The target, a bacterial methylmalonyl-CoA epimerase: MIKQISHLGIAVKNLEEAREFYRSVFGLESSKPIIGGDGTIKVSMVEVGGVLIELLQPAGNEGVMAKFLEKRGEGFHHICYEVEDINAEIASLKAAGIEVLSEAKPGAEGMSVFLHPRGTHGVLVELVEKKE

The starting design, a 90-residue minibinder: GEVDFGKFNRENFDELKELIEYLSEKYELPEMDIAYLLEELEEVLEESKSASEEEEAKLFAKFVKMMLDIFRERSPELYEEAKELLIKIQ

The binder lay against the target through its second and third helices. Helix 2 covered a hydrophobic patch that included the target's Ile41, Val64, Phe68 and Phe114, bordered by the basic Lys67, Lys71, Arg72 and Arg118. Helix 3 also met Lys67 and reached the target's loop from Gly60 to Gly63. All structures and binding outcomes here were computed, not measured.

The first variant swapped tyrosine 36 to phenylalanine and glutamate 40 to serine, both in helix 2. The tyrosine had rested on the target's Val64, Lys67 and Phe68 and hydrogen-bonded to the Lys67 backbone, while the glutamate had paired with Lys71 and Arg72. Computed binding went up, and this became the working design. Phe36 kept the packing without the hydrogen bond, and Ser40 hydrogen-bonded to the target's Lys71. Neither swap could be credited separately.

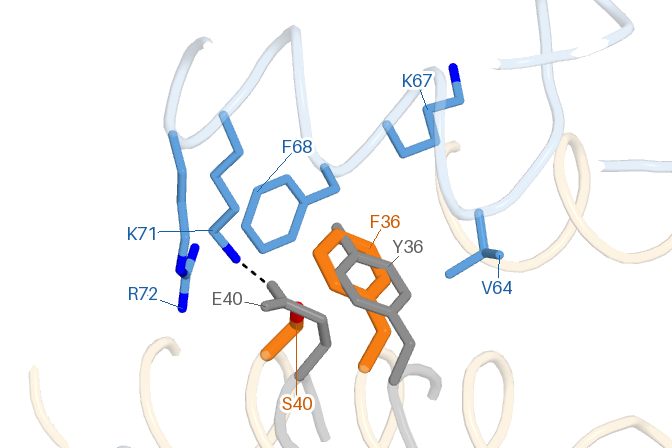
Tyrosine 36 to phenylalanine and glutamate 40 to serine, old side chains gray and new ones orange, with the target's Val64, Lys67, Phe68, Lys71 and Arg72 in blue. Dashes in these pictures mark polar contacts in a single prediction; the description keeps to bonds found in a majority of the models.

Next, glutamate 31 to alanine was paired with phenylalanine 36 to tyrosine. The glutamate had touched the target's Ser102, Val113 and Phe114, and the ring Val64, Lys67 and Phe68. The pair was predicted to be neutral and was not kept. Ala31 touched only the target's Phe114, while Tyr36 regained its backbone hydrogen bond. Either both swaps mattered little or their effects cancelled.

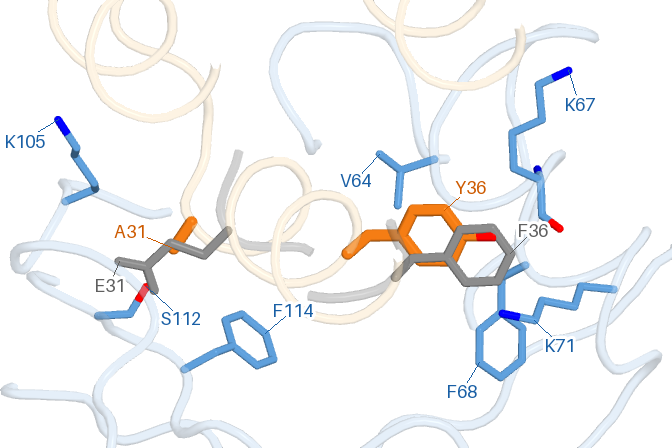
Glutamate 31 to alanine and phenylalanine 36 to tyrosine, with the target's Val64, Lys67, Phe68 and Phe114.

Aspartate 33 to valine and glutamate 42 to glutamine removed two acids from helix 2, the first lying against the target's Val64 and the second salt-bridged to Arg118. Computed binding fell sharply, and the working design stood. No reliable complex was modelled, so the lost bridge is only one possible cause.

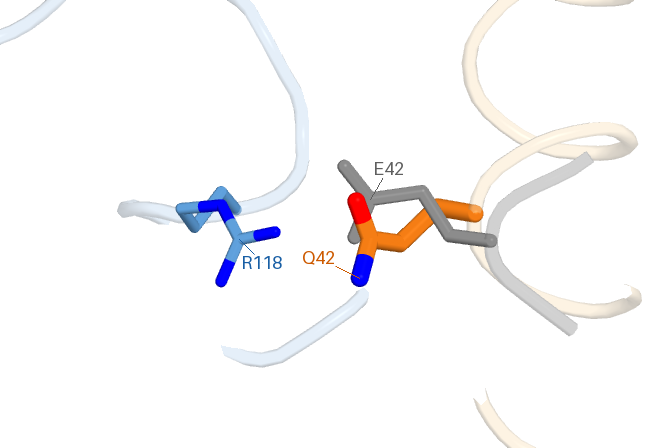
Glutamate 42 to glutamine, beside the target's Arg118.

In helix 3, glutamate 73 to tyrosine replaced a residue that nestled against the target's Gly60 and hydrogen-bonded to the backbone of Glu62 and Gly63. The swap was predicted to weaken binding greatly and was dropped. The binder could not be placed with confidence. A carboxylate suits exposed backbone amides, and a bulky ring probably could not take over that role.

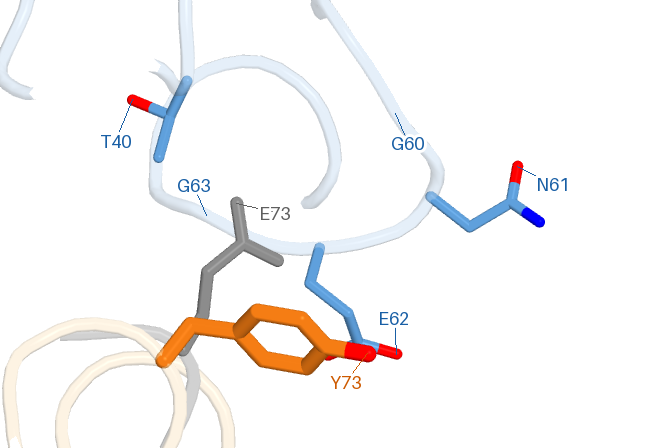
Glutamate 73 to tyrosine, with the target's Thr40 and Gly60 to Gly63.

Another variant combined methionine 32 to serine with serine 40 to glutamate. The methionine had pressed against the target's His77 and Phe114, and the serine had bonded to Lys71. This was expected to reduce affinity severely and was set aside. No dependable arrangement emerged, but trading a long nonpolar side chain for a small polar one plausibly left a cavity.

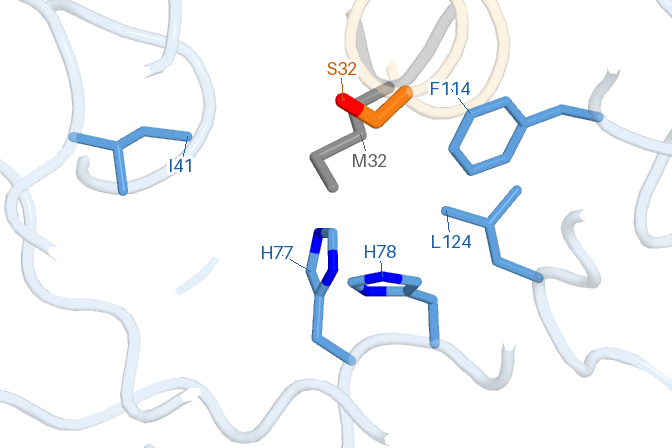
Methionine 32 to serine, among the target's Ile41, His77, His78, Phe114 and Leu124.

Phenylalanine 36 to tyrosine was then tried alone, on the ring facing the target's Val64, Lys67 and Phe68. Computed binding went down, so phenylalanine stayed. Tyr36 had the same neighbours but no backbone hydrogen bond, and the binder's Ala35 and Ser40 lost their contacts with the target's Leu124 and Lys71. The hydroxyl may have nudged the helix, a cost that Ala31 had perhaps offset earlier.

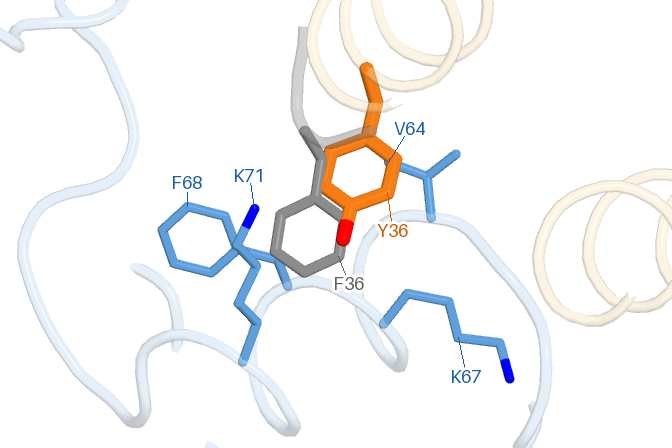
Phenylalanine 36 to tyrosine, with the target's Val64, Lys67, Phe68 and Lys71.

The same swap, phenylalanine 36 to tyrosine, next came with glutamate 39 to valine. That glutamate had bridged to the target's Arg72 and touched Pro117. Together they were predicted to strengthen binding, and both entered the working design. Tyr36 kept the ring's contacts, while Val39 met the target's Leu101, His116 and Pro117. Since tyrosine alone had been unfavorable, valine likely supplied the gain by matching this largely nonpolar surface.

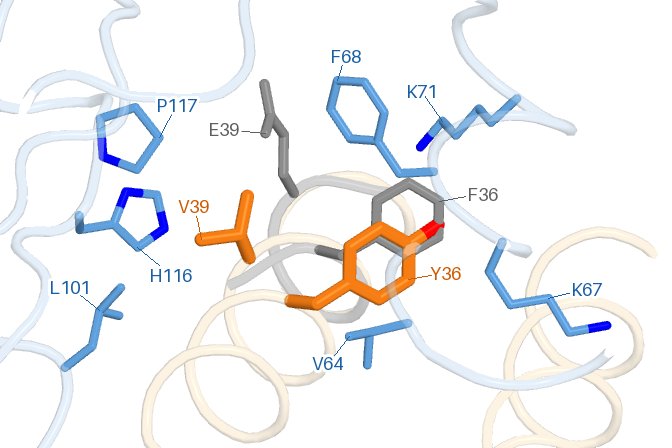
Phenylalanine 36 to tyrosine and glutamate 39 to valine, with the target's Val64, Phe68, Leu101, His116 and Pro117.

Isoleucine 70 to tyrosine altered a helix 3 residue seated on the target's Val64 and Lys67. It was predicted to be strongly deleterious, and isoleucine was retained. The modelling gave no trustworthy complex, possibly because the long ring could not fit where helix 3 closely approached the target.

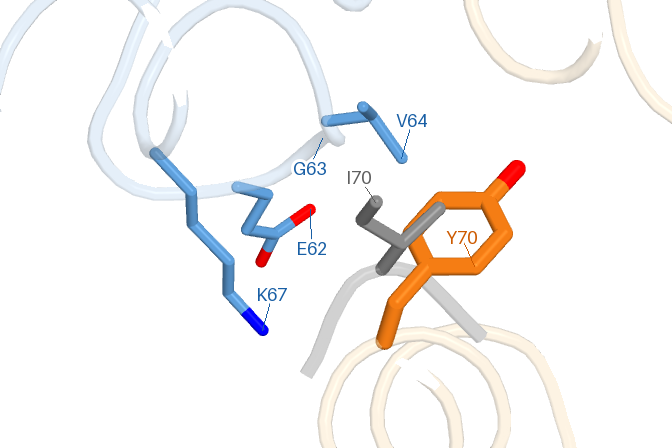
Isoleucine 70 to tyrosine, near the target's Glu62, Gly63, Val64 and Lys67.

One turn away, methionine 66 to aspartate changed a side chain that had leaned on the target's Lys67. The swap was expected to enhance affinity and was carried forward. Asp66 kept that contact and added a salt bridge to the lysine, while the binder's Lys62 paired with the target's Glu70. These attractions apparently outweighed placing the new acid near Glu70.

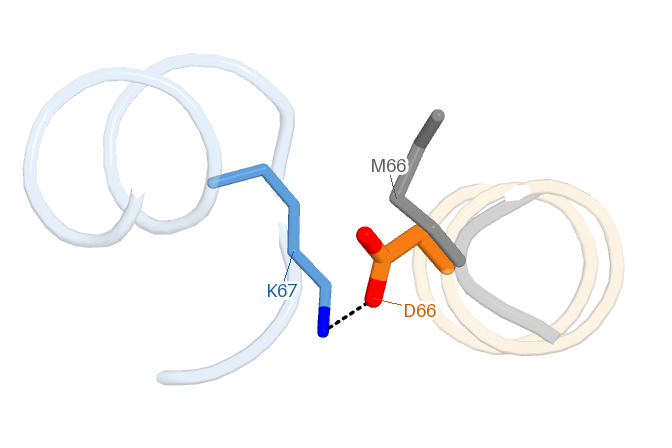
Methionine 66 to aspartate, beside the target's Lys67.

Glutamate 31 to alanine returned alongside leucine 38 to lysine. The glutamate now touched the target's Lys105, Ser112, Val113 and Phe114, and the leucine touched Leu101. Computed binding rose, and the working design took both swaps. Ala31 still met the target's Lys105 and Phe114, and Lys38 lay along Leu101 and hydrogen-bonded to its backbone. Lysine offers a nonpolar stem with a polar tip, and alanine may have avoided burying a charge, but their shares were not separated.

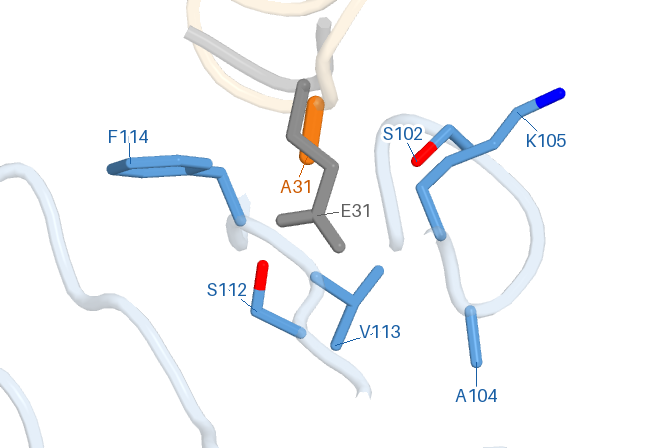
Glutamate 31 to alanine, with the target's Ser102, Lys105, Ser112, Val113 and Phe114.

Glutamate 28 to asparagine, in a binder loop, and serine 40 to glutamate changed two residues that had no persistent target contact at this stage. Computed binding held level, and neither was adopted. Asn28 hydrogen-bonded to the target's Lys105, and Glu40 bridged to its Lys71 and Arg72. Exposed polar contacts compete with water, which may explain why they added so little.

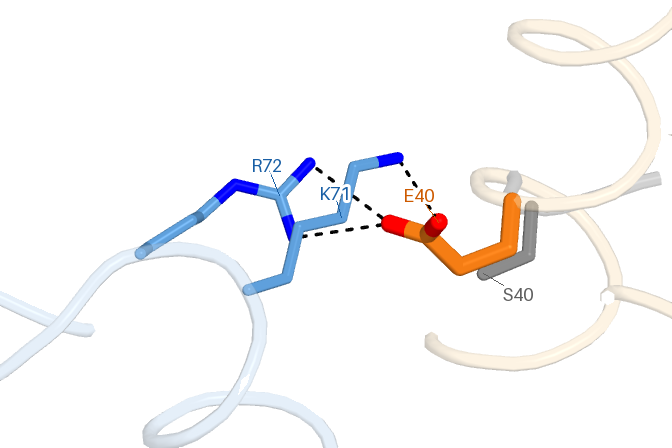
Serine 40 to glutamate, with the target's Lys71 and Arg72.

Lysine 38 to tyrosine and aspartate 66 to tryptophan put rings in place of the residues bonded to the target's Leu101 backbone and Lys67. The prediction was for much weaker binding, so the working design was unchanged. Tyr38 still touched the target's Leu101, and Trp66 spread over its Lys67, Glu70 and Lys71. However, the hydrogen bond and salt bridge vanished, as did the bridge from the binder's Lys62. Extra bulk seemed a poor substitute for those pairings.

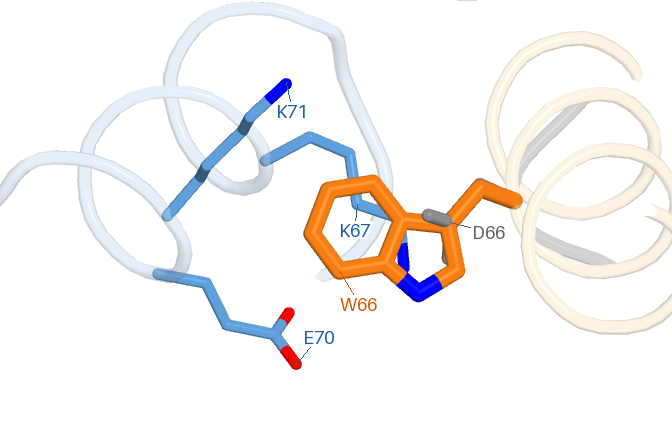
Aspartate 66 to tryptophan, with the target's Lys67, Glu70 and Lys71.

Alanine 35 to tyrosine and tyrosine 36 to tryptophan enlarged adjacent residues, one on the target's Leu101 and Phe114, the other on Val64, Lys67 and Phe68. This variant was expected to reduce affinity and was left behind. Both kept their partners, and Tyr35 also reached the target's Leu124. The contacts did not explain the decline, though crowding is possible.

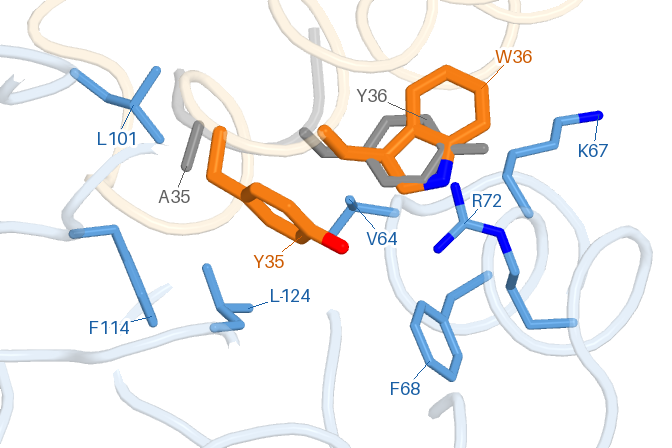
Alanine 35 to tyrosine and tyrosine 36 to tryptophan, with the target's Val64, Phe68, Leu101, Phe114 and Leu124.

Serine 40 to glutamate was also tested by itself, the serine still lacking a regular partner. It was predicted to be neutral, and serine remained. Glu40 formed a salt bridge with the target's Lys71 to no evident benefit. This tolerance suggested that losing the binder's Met32 had caused the steep drop when the two swaps came together, although the background had since changed.

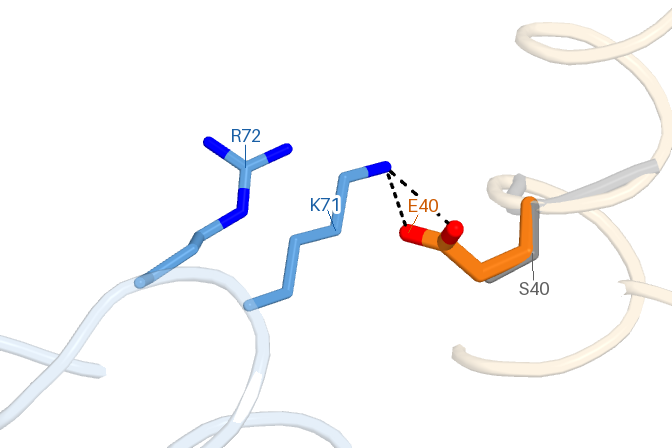
Serine 40 to glutamate, near the target's Lys71 and Arg72.

Glutamate 43 to arginine and aspartate 69 to leucine replaced acids paired with the target's Lys71 and Lys67, respectively. Computed binding declined, and both acids stayed. Arg43 sat near the target's like-charged Arg72, while Leu69 touched its Glu62 and Lys67 without a salt bridge. Either swap could have spoiled the charge match with this basic edge.

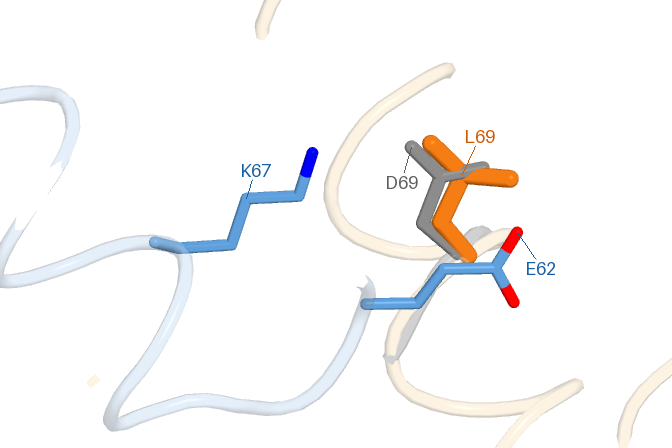
Aspartate 69 to leucine, with the target's Glu62 and Lys67.

Tyrosine 36 to phenylalanine revisited the ring on the target's Val64, Lys67 and Phe68. Predicted affinity was about the same, so tyrosine was kept. Phe36 made the same contacts. Its earlier advantage over tyrosine therefore seemed to depend on the surrounding binder residues.

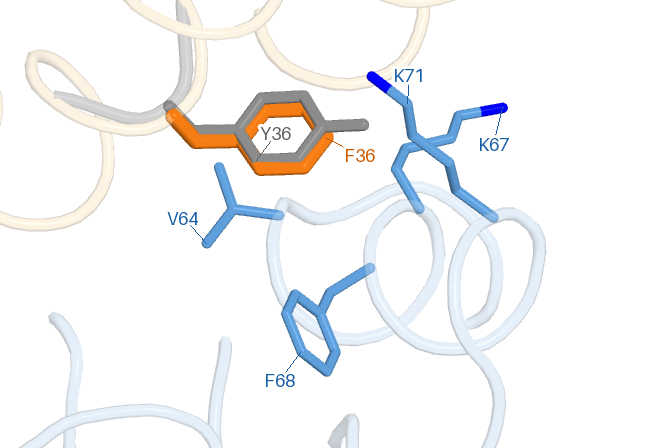
Tyrosine 36 to phenylalanine, with the target's Val64, Lys67, Phe68 and Lys71.

Alanine 35 to valine was combined with aspartate 69 to lysine. The alanine had touched the target's Leu101 and Phe114, and the aspartate had bridged to Lys67 beside Glu62. The pair was predicted to be highly deleterious and was discarded. Val35 additionally reached the target's Leu124, Lys69 faced the positive charge of its Lys67, and the binder's Tyr36 lost contact with the target's Phe68. Repulsion and crowding may both have contributed.

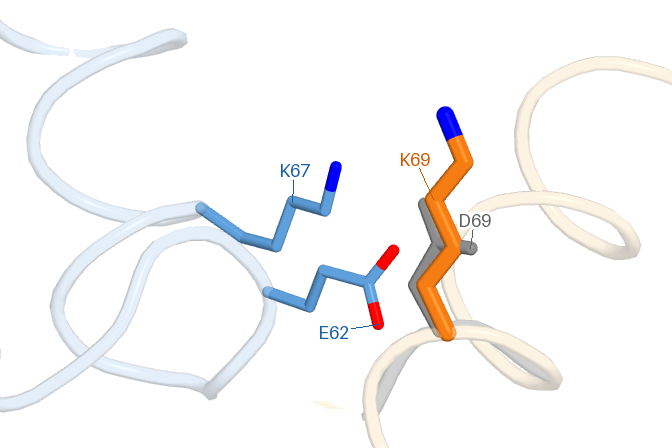
Aspartate 69 to lysine, with the target's Glu62 and Lys67.

Glutamate 77 to aspartate shortened a helix 4 residue that made no lasting contact with the target. Computed binding was essentially unchanged, and the swap was not taken up. Asp77 found no partner either, as might be expected of a conservative change away from the interface.

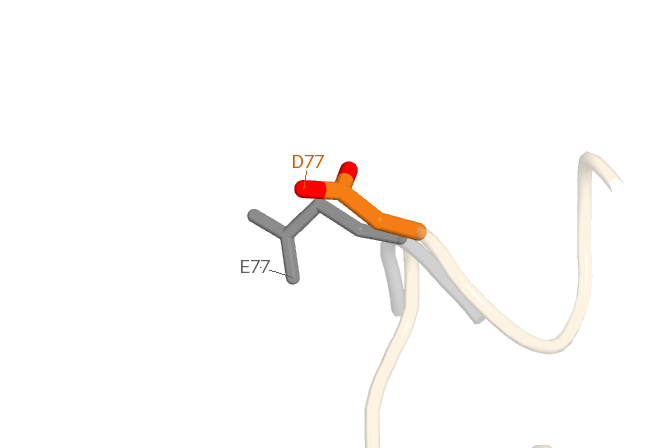
Glutamate 77 to aspartate, with no target residue near enough to draw.

The best design overall carried glutamate 31 to alanine, leucine 38 to lysine, glutamate 39 to valine, glutamate 40 to serine and methionine 66 to aspartate, with position 36 back at tyrosine. It was predicted to bind far more strongly than the start, in a confidently modelled complex.

Its sequence: GEVDFGKFNRENFDELKELIEYLSEKYELPAMDIAYLKVSLEEVLEESKSASEEEEAKLFAKFVKDMLDIFRERSPELYEEAKELLIKIQ

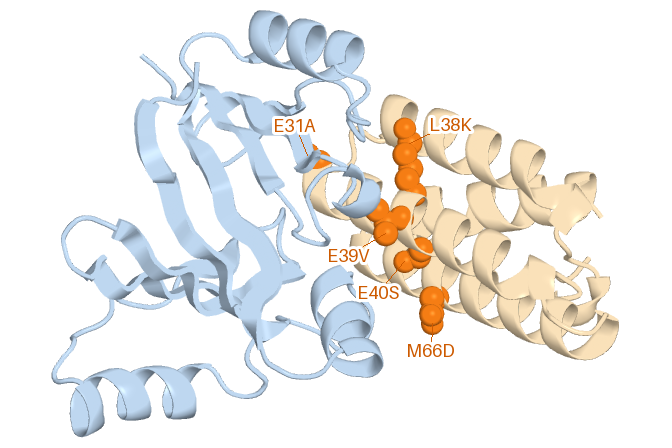
The final complex, with the target pale blue, the binder pale orange and side chains that differ from the start as orange spheres.

Against this target, the predictions favored a helix 2 with a closely fitted nonpolar face: Met32 reaching the target's Ile41, His77 and Phe114, alanines at 31 and 35, tyrosine or phenylalanine at 36, and valine at 39 against the target's Leu101 and His116. Lysine at 38, bonded to the Leu101 backbone, was favored together with Ala31. On helix 3, they favored acids at 66 and 69 around the target's Lys67, isoleucine at 70 against its Val64, and glutamate at 73 holding the backbone of its Gly60 to Gly63 loop. The binder's acids at 33, 42 and 43 also seemed worth keeping, although these, like positions 32, 35 and 69, were changed only in pairs.

The predictions disfavored tyrosine at 70 or 73, along with variants that shrank Met32, enlarged Ala35, put rings at both 38 and 66, or set positive charge against the target's basic edge. Positions 28, 40 and 77 tolerated the swaps tried on the best design, and extra polar contacts at the first two brought no computed gain.